Biochemist: An isoleucine sits on a target helix, a hydrophobic side chain among charged and polar neighbours. The target is an N-acetyltransferase domain-containing protein from Pseudomonadota, possibly just one domain of it, and the design is an 84-residue minibinder.

Target sequence: MKIRPATPDDLNALFDLNKQINELHHLYAPQAFVAPSEEDRTFLINMLADEERLFLVAEEGQQVLGFITATITQNETISFLIKDPICRIGTIVVDENQKSKGVGRALMAAVEQWARESGATQVRLEVMEFNHNAQQFYDKLGFVPNSRLMMKYL

Starting binder: MKRIKINLEAKVFDEETGITSHRFAFLRQEKDDPNRFSVKFIAYYKDKDGNYHWVTLEKEFFNSFDEALKRAKDLALNIKIEVR

Folding the sequences together gives this model.
């Protein structure tokens, strides 16, 4: 298994993987996520073109097994927030047929290394409450709850 | 640091092929030289069988914002894309 930068040649595979995670989120959190659409291709192209964004694929043979995206943010203006660079995970997805191969762990390890090299002192992500498997995965990787994003129906 | 970032997006219909291409040209001011600009091009189209194809060109560099912008516009709107 090889971790490498995504390229435009990956875009069909990336769209299919992104569809898997978007379908899951739409199914269990329709109040926040719409169904997958062809507009998701434009979203992926813009992420791929963003040179400030890390966009990695896990590959075995000629098959893309999963991908991860991340950015570095650094507060320069808000006086009461830390100024350290922070790595923010955007999306992590592993092909549902490729689970239990350590793909997610390998993708996260690569992002963490990039984050350290970029001067980041923390990695942050958001995970939906319904997604217990992802929560367990992050717990095993040493993530801890940091804050809660709350919602109320009106 | 703020740097110039311009994304040009267009849908271009080719009457000869009947295919619409979705085109993206990305103009960026370079991090290590504020007088240098790059233009990156990505496009896609759906063929007659429903299959998606991606088209890219080698990234190009310019020492002028105006030349980079002119090239980005040409890529997004004017160039011919060979369809398979």
């Amino acid at each position: 298994m090889k971790i490498r930068p995504a390229t435009p040649d990956d875009l069909n595979a990336l769209f299919d993987l992104n569809k898997q995670i978007n379908e899951l989120h739409h199914l269990y959190a329709p109040q926040a996520f719409v169904a997958p659409s062809e507009e998701d291709r434009t979203f992926l192209i813009n992420m791929l073109a963003d040179e400030e964004r890390l966009f990695l694929v896990a590959e075995e043979g000629q098959q893309v097994l999963g991908f991860i995206t991340a950015t570095i943010t650094q507060n320069e203006t808000i006086s009461f927030l830390i100024k350290d660079p922070i790595c923010r995970i955007g999306t992590i997805v592993v092909d549902e047929n490729q689970k239990s191969k350590g793909v997610g762990r390998a993708l996260m390890a690569a992002v963490e290394q990039w984050a350290r090299e970029s001067g980041a002192t923390q990695v942050r992500l958001e995970v939906m409450e319904f997604n217990h498997n992802a929560q367990q995965f992050y717990d095993k990787l040493g993530f801890v709850p940091n804050s809660r994003l709350m919602m109320k129906y009106l | 640091m703020k740097r110039i970032k311009i994304n040009l997006e267009a849908k271009v219909f080719d009457e000869e092929t009947g295919i619409t291409s979705h085109r993206f040209a990305f103009l960026r001011q370079e991090k290590d030289d504020p007088n240098r600009f790059s233009v990156k091009f990505i496009a896609y189209y759906k063929d007659k069988d429903g299959n998606y194809h991606w088209v890219t060109l080698e990234k190009e560099f310019f020492n002028s914002f105006d030349e980079a912008l002119k090239r980005a516009k040409d890529l997004a709107l004017n160039i011919k894309i060979e369809v398979r």

How should I read the comparisons?

Structural biologist: All the structures and binding outcomes here come from computation, and none from measurement. Each round edits the running best and is judged against it. Your isoleucine is target Ile45.

Biochemist: The first round is p.Phe26Met, on the binder's second strand. What does the phenylalanine touch, and what happens?

Structural biologist: The starting binder has no reliable placement on the target, so I can't assign contacts. The edit is predicted to impair binding. The variant can't be placed either, leaving the loss unexplained.

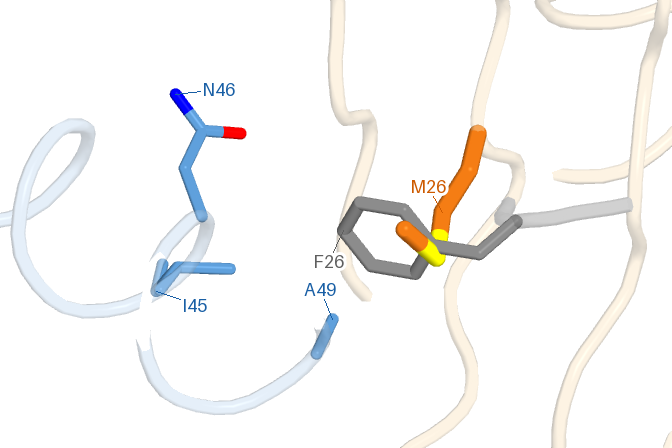
Binder edit p.Phe26Met with target Ile45, Asn46 and Ala49; in close-ups the old side chain is gray, the new one orange and target residues blue. Only one of the repeated predictions is pictured each time, with dashes for its possible hydrogen bonds; a bond that most other predictions lack is treated as absent in the text.

Biochemist: What about p.Lys5Arg, on the first strand?

Structural biologist: Binder Lys5 likewise has no assignable partner, and the swap is predicted to be harmless. Arginine keeps the positive charge, and the placement stays uncertain.

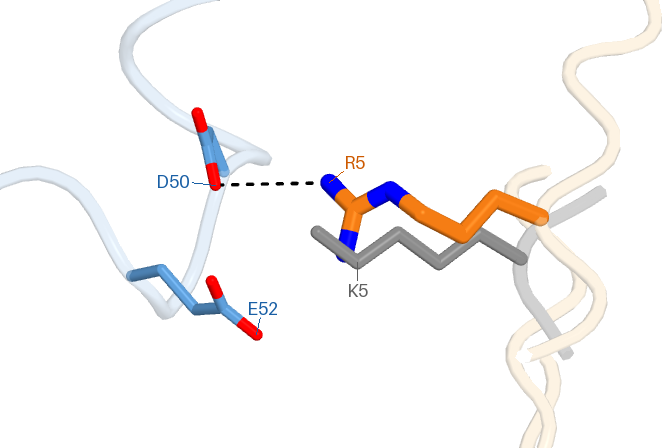
Binder edit p.Lys5Arg, with target Asp50 and Glu52.

Biochemist: And p.Phe24Thr, on the second strand?

Structural biologist: Binder Phe24's contacts are unresolved too. Binding is predicted to stay about the same. With neither version docked convincingly, this says little about the ring's value in a settled interface.

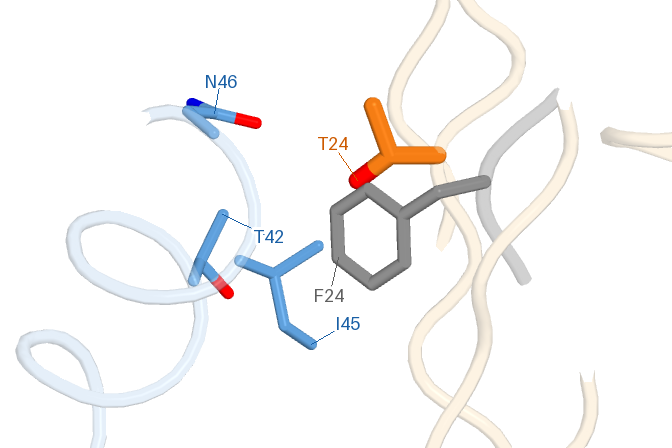
Binder edit p.Phe24Thr, with target Thr42, Ile45 and Asn46.

Biochemist: How does p.Lys5Asn fare, removing that positive charge?

Structural biologist: Again I have no contacts for the lysine, and the edit is predicted to be neutral. The binder still lacks a dependable position, and the start remains the running best.

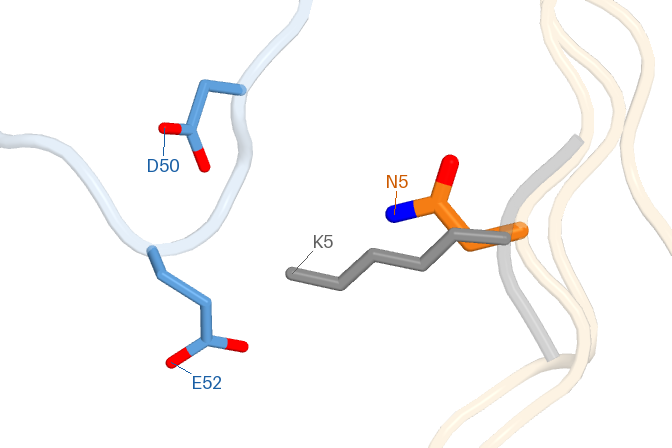
Binder edit p.Lys5Asn, with target Asp50 and Glu52.

Biochemist: Next is p.Lys40Leu, on the third strand. What happens?

Structural biologist: Binder Lys40 has no contacts I can trust. Replacing it is predicted to improve binding, and this becomes the running best. The binder now takes a definite position, with its Leu40 against target Ala49. An alanine's methyl group plausibly suits a nonpolar neighbour better than a charge that prefers water.

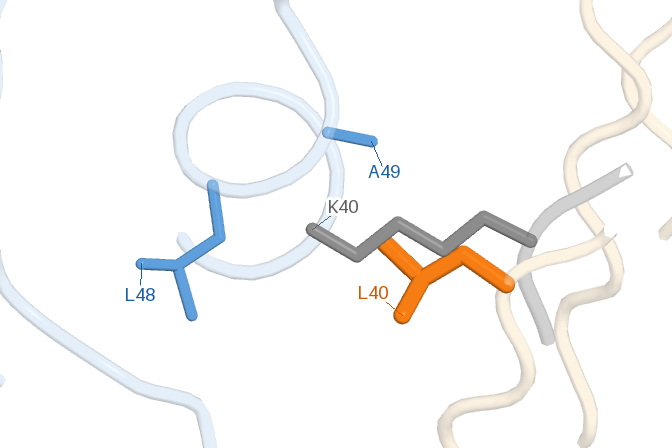
Binder edit p.Lys40Leu, with target Leu48 and Ala49.

Biochemist: Then p.Leu40Gln, at the same position?

Structural biologist: The leucine rests on target Ala49, and exchanging it is predicted to be harmless. Glutamine only grazes target Pro8 and Ala49. Since an uncharged polar residue does about as well, the earlier gain may owe more to losing lysine than to hydrophobic packing. Leucine stays.

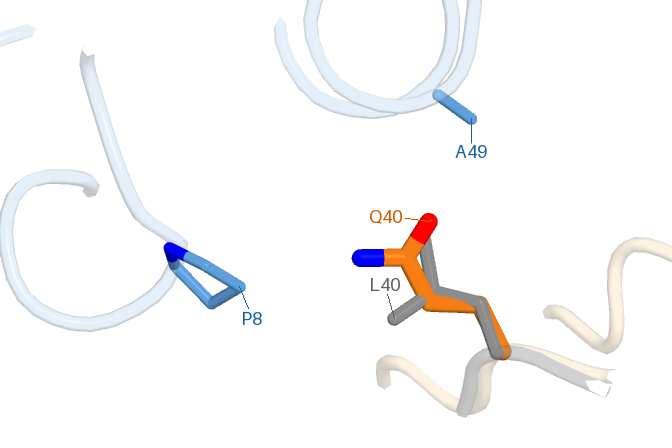
Binder edit p.Leu40Gln, with target Pro8 and Ala49.

Biochemist: What of p.Lys5His together with p.Tyr44Gln?

Structural biologist: Binder Lys5 makes no lasting contact, while Tyr44, on the third strand, lies against target Arg41 and Ile45. The pair is predicted to leave binding much as it is. Histidine finds no steady partner, and glutamine keeps the Arg41 contact but loses Ile45. Perhaps it is long enough to do part of the ring's job.

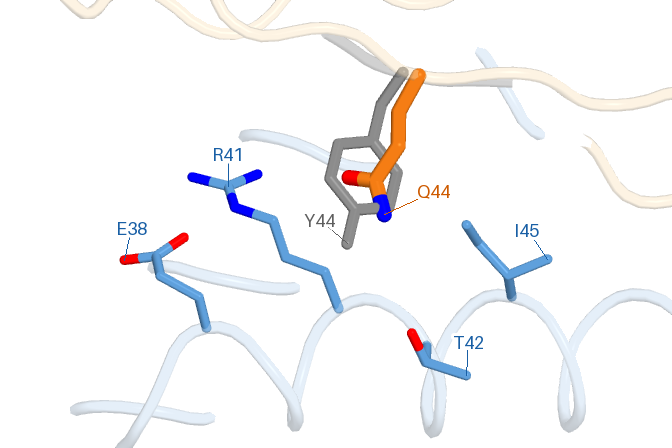
Binder edit p.Tyr44Gln, with target Glu38, Arg41, Thr42 and Ile45.

Biochemist: And p.Glu9Arg with p.Lys31Thr?

Structural biologist: Binder Glu9, on the first strand, brushes target Thr42, and Lys31, in a binder loop, forms a salt bridge with target Glu52. Together the edits are predicted to be very harmful, and no reliable placement survives. Losing the bridge is a plausible cause, but the charge reversal at binder position 9 could also matter.

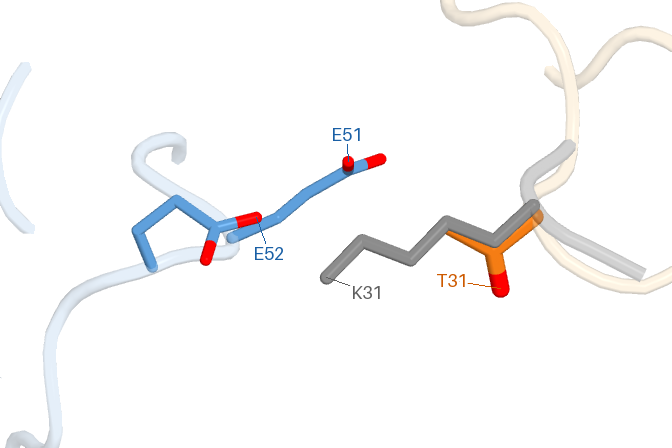
Binder edit p.Lys31Thr, with the variant laid onto the earlier design's pose beside target Glu51 and Glu52.

Biochemist: How about p.Tyr52Leu, on the fourth strand?

Structural biologist: Binder Tyr52 hydrogen-bonds to target Glu38 and leans on both Glu38 and Arg41. Little change in binding is predicted. Leucine keeps the Arg41 contact, and binder Lys46 gains a salt bridge to Glu38, which may make up for the lost hydrogen bond. The edit isn't carried forward.

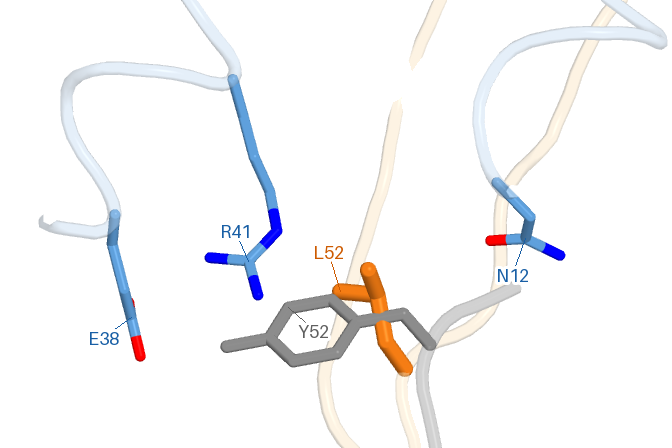
Binder edit p.Tyr52Leu, with target Asn12, Glu38 and Arg41.

Biochemist: What comes of p.Lys31Tyr plus p.Tyr44Phe?

Structural biologist: The lysine pairs with target Glu52, and the original tyrosine lies over target Arg41 and Ile45. This combination is predicted to impair binding severely, and the docking becomes uncertain. Both rounds that remove binder Lys31 go badly, which points toward its salt bridge, but neither isolates it. The missing hydroxyl at position 44 could contribute here.

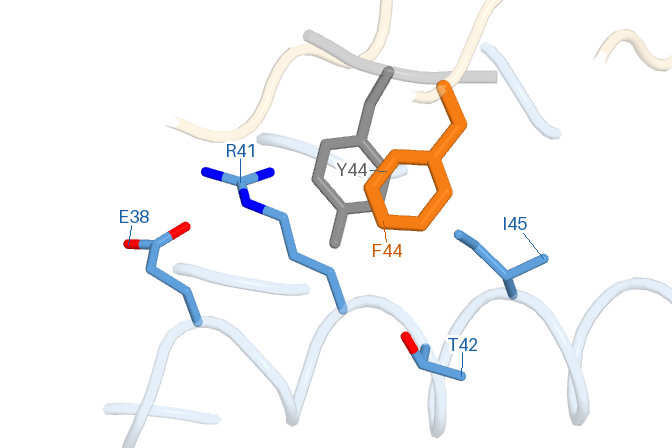
Binder edit p.Tyr44Phe, with target Glu38, Arg41, Thr42 and Ile45.

Biochemist: And p.Tyr52Gly with p.Trp54Glu, both on the fourth strand?

Structural biologist: Binder Tyr52 meets target Glu38 and Arg41. Binder Trp54 spreads across target Leu11, Asn12, Arg41 and Ile45, hydrogen-bonding to Asn12. A large loss of binding is predicted, with no trustworthy position left. Glycine may loosen the strand, and glutamate may be poorly suited to the nonpolar Leu11 and Ile45. I can't separate those effects.

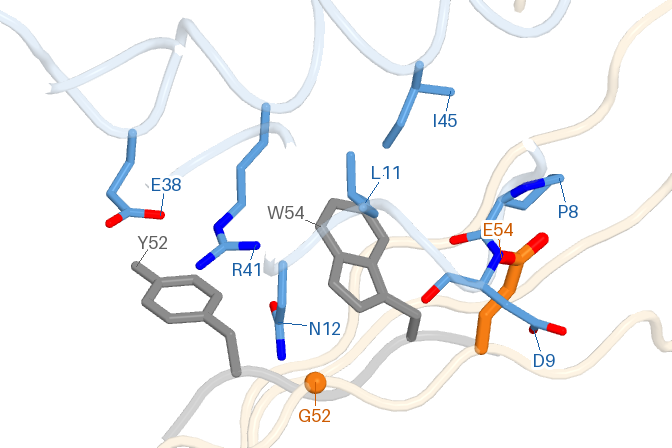
Binder edits p.Trp54Glu and p.Tyr52Gly, with target Pro8, Asp9, Leu11, Asn12, Glu38, Arg41 and Ile45.

Biochemist: What does p.Phe26Ile do?

Structural biologist: In the running best, binder Phe26 sits against target Ile45 and Ala49. The edit is predicted to be very harmful, and the variant can't be placed with confidence. Methionine also fares worse here, in the starting binder, so hydrophobicity alone seems insufficient. The ring's flat shape and reach probably matter.

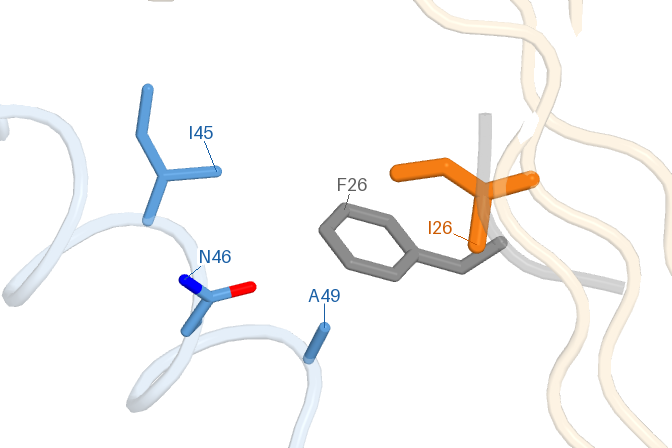
Binder edit p.Phe26Ile, with the variant laid onto the earlier design's pose beside target Ile45, Asn46 and Ala49.

Biochemist: Then p.Glu9Tyr and p.Tyr44Asn together?

Structural biologist: The glutamate just reaches target Thr42, and binder Tyr44 contacts target Arg41 and Ile45. These edits are predicted to impair binding greatly, leaving no dependable interface. Asparagine may be too short to do what glutamine does at position 44. However, both rounds that replace binder Glu9 go badly, so either edit could be responsible.

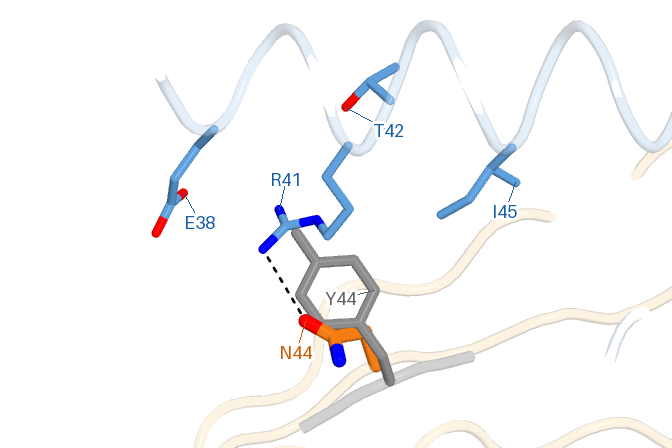
Binder edit p.Tyr44Asn, with target Glu38, Arg41, Thr42 and Ile45.

Biochemist: What about p.Ile42Arg, on the third strand?

Structural biologist: Binder Ile42 nestles against target Pro8 and Ile45. Arginine is predicted to be harmful, and the placement becomes unreliable. That nonpolar patch probably offers a charged group nothing in return for shedding water.

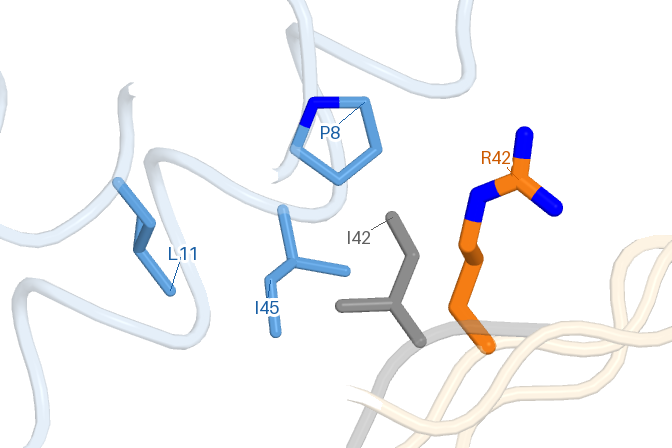
Binder edit p.Ile42Arg, with target Pro8, Leu11 and Ile45.

Biochemist: And p.Ile42Trp?

Structural biologist: Starting from the same contacts with target Pro8 and Ile45, this edit is predicted to be harmless. Tryptophan meets target Pro8, Leu48 and Ala49, and binder Glu9 gains a hydrogen bond to target Asn46. Binder Tyr52 stops packing against target Glu38. Target Glu51 loses its contact with binder Arg28, but also its close approach to the like-charged binder Glu30. These shifts may roughly cancel, and the position seems to accept hydrophobic bulk. The running best keeps isoleucine.

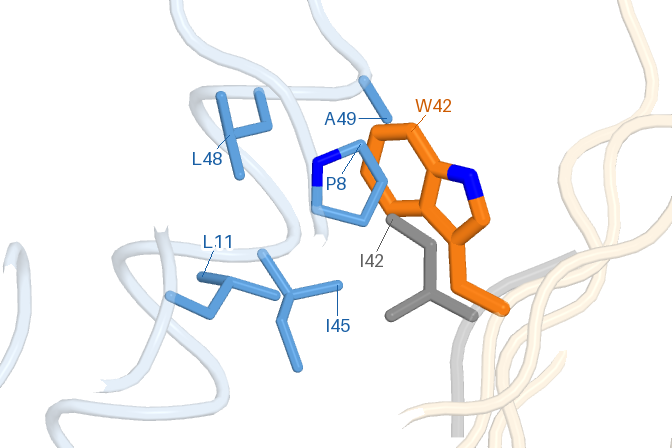
Binder edit p.Ile42Trp, with target Pro8, Leu11, Ile45, Leu48 and Ala49.

Biochemist: How do p.Tyr52Thr and p.Trp54Thr fare together?

Structural biologist: The tyrosine engages target Glu38 and Arg41, and the tryptophan covers target Leu11, Asn12, Arg41 and Ile45. The pair is predicted to improve binding greatly and gives the new running best. Binder Thr52 touches Arg41 and makes a backbone hydrogen bond to Asn12, while binder Thr54 rests on Leu11. Threonine favors strands, and smaller side chains may let this strand settle closer to the target. That is an inference, and neither edit can take the credit alone.

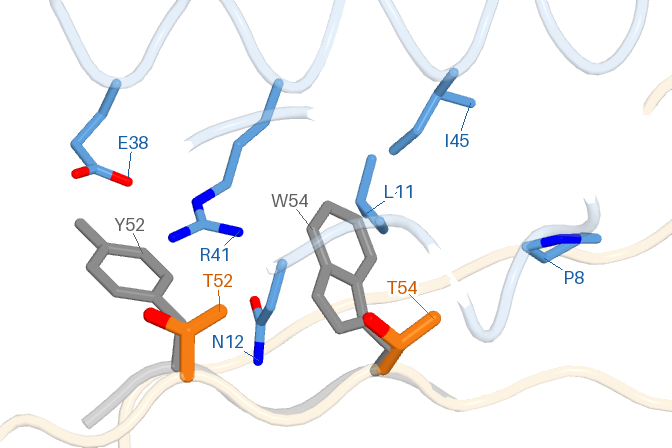
Binder edits p.Trp54Thr and p.Tyr52Thr, with target Pro8, Leu11, Asn12, Glu38, Arg41 and Ile45.

Biochemist: On that background, what about p.Lys5Asn with p.Tyr44Ala?

Structural biologist: Binder Lys5 has no steady partner, while Tyr44 still lies against target Arg41 and Ile45. The combination is predicted to be strongly harmful. Asparagine makes no lasting contact, and alanine only skims Arg41 and loses Ile45. The lost packing looks the likelier cause.

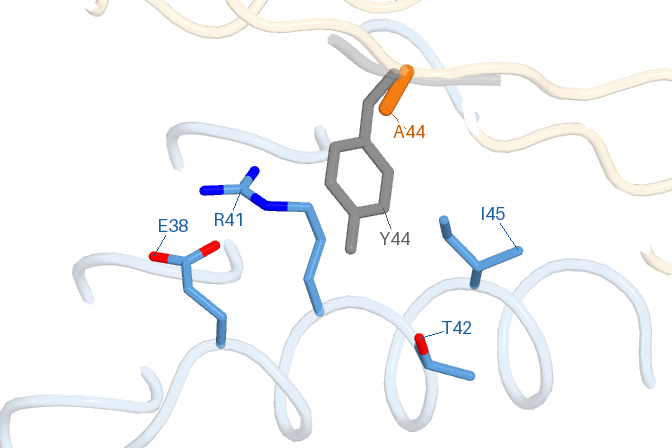
Binder edit p.Tyr44Ala, with target Glu38, Arg41, Thr42 and Ile45.

Biochemist: And p.Lys5Asn by itself?

Structural biologist: The lysine has no persistent hold on the target, and the edit is predicted to be harmless. Asparagine has none either, and it isn't kept. This points to p.Tyr44Ala as the source of the previous round's loss.

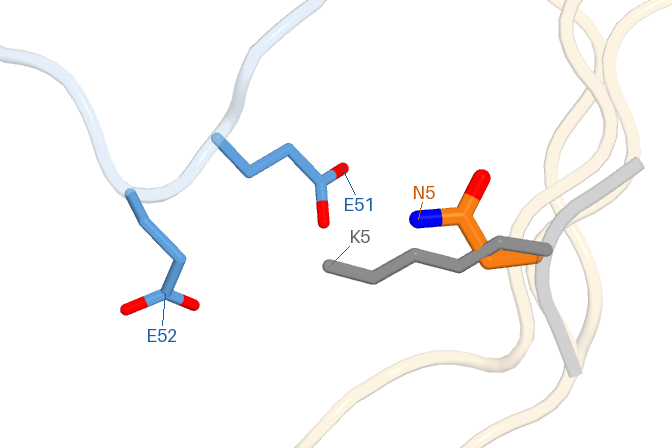
Binder edit p.Lys5Asn, with target Glu51 and Glu52.

Biochemist: Which design is best overall?

Structural biologist: The one carrying p.Lys40Leu, p.Tyr52Thr and p.Trp54Thr. It is predicted to bind far better than the start, with a confidently modelled interface.

Its sequence is: MKRIKINLEAKVFDEETGITSHRFAFLRQEKDDPNRFSVLFIAYYKDKDGNTHTVTLEKEFFNSFDEALKRAKDLALNIKIEVR

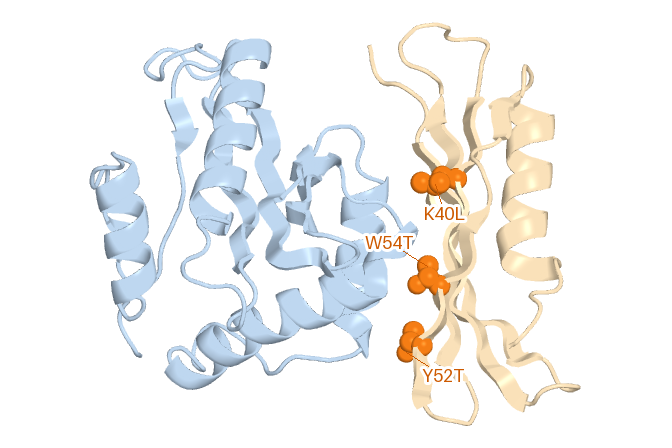
The whole final complex, with the target pale blue, the binder pale orange and side chains that differ from the start as orange spheres.

Biochemist: So what does this target want from a binder?

Structural biologist: The predictions favor a sheet that covers target Ile45 with binder Phe24, Phe26, Ile42 and Tyr44. They prefer phenylalanine at binder position 26, a hydrophobic residue at 42, and enough length at 44 to lie against target Arg41, as tyrosine and glutamine do. Position 40, facing target Ala49, does better with uncharged leucine or glutamine. Threonines at 52 and 54 are favored as a pair beside target Leu11, Asn12 and Arg41, while binder Thr56 rests on target Pro8.

Around that core, positive binder residues meet the target's glutamates: Arg3 with Glu51 and Glu52, Lys31 with Glu52, and Lys46 with Glu38. Binder Lys31 and Glu9 look worth keeping, although neither is edited alone, whereas position 5 seems tolerant. The predictions argue against lysine at 40, arginine at 42, methionine or isoleucine at 26, alanine at 44, and glycine at 52 combined with glutamate at 54.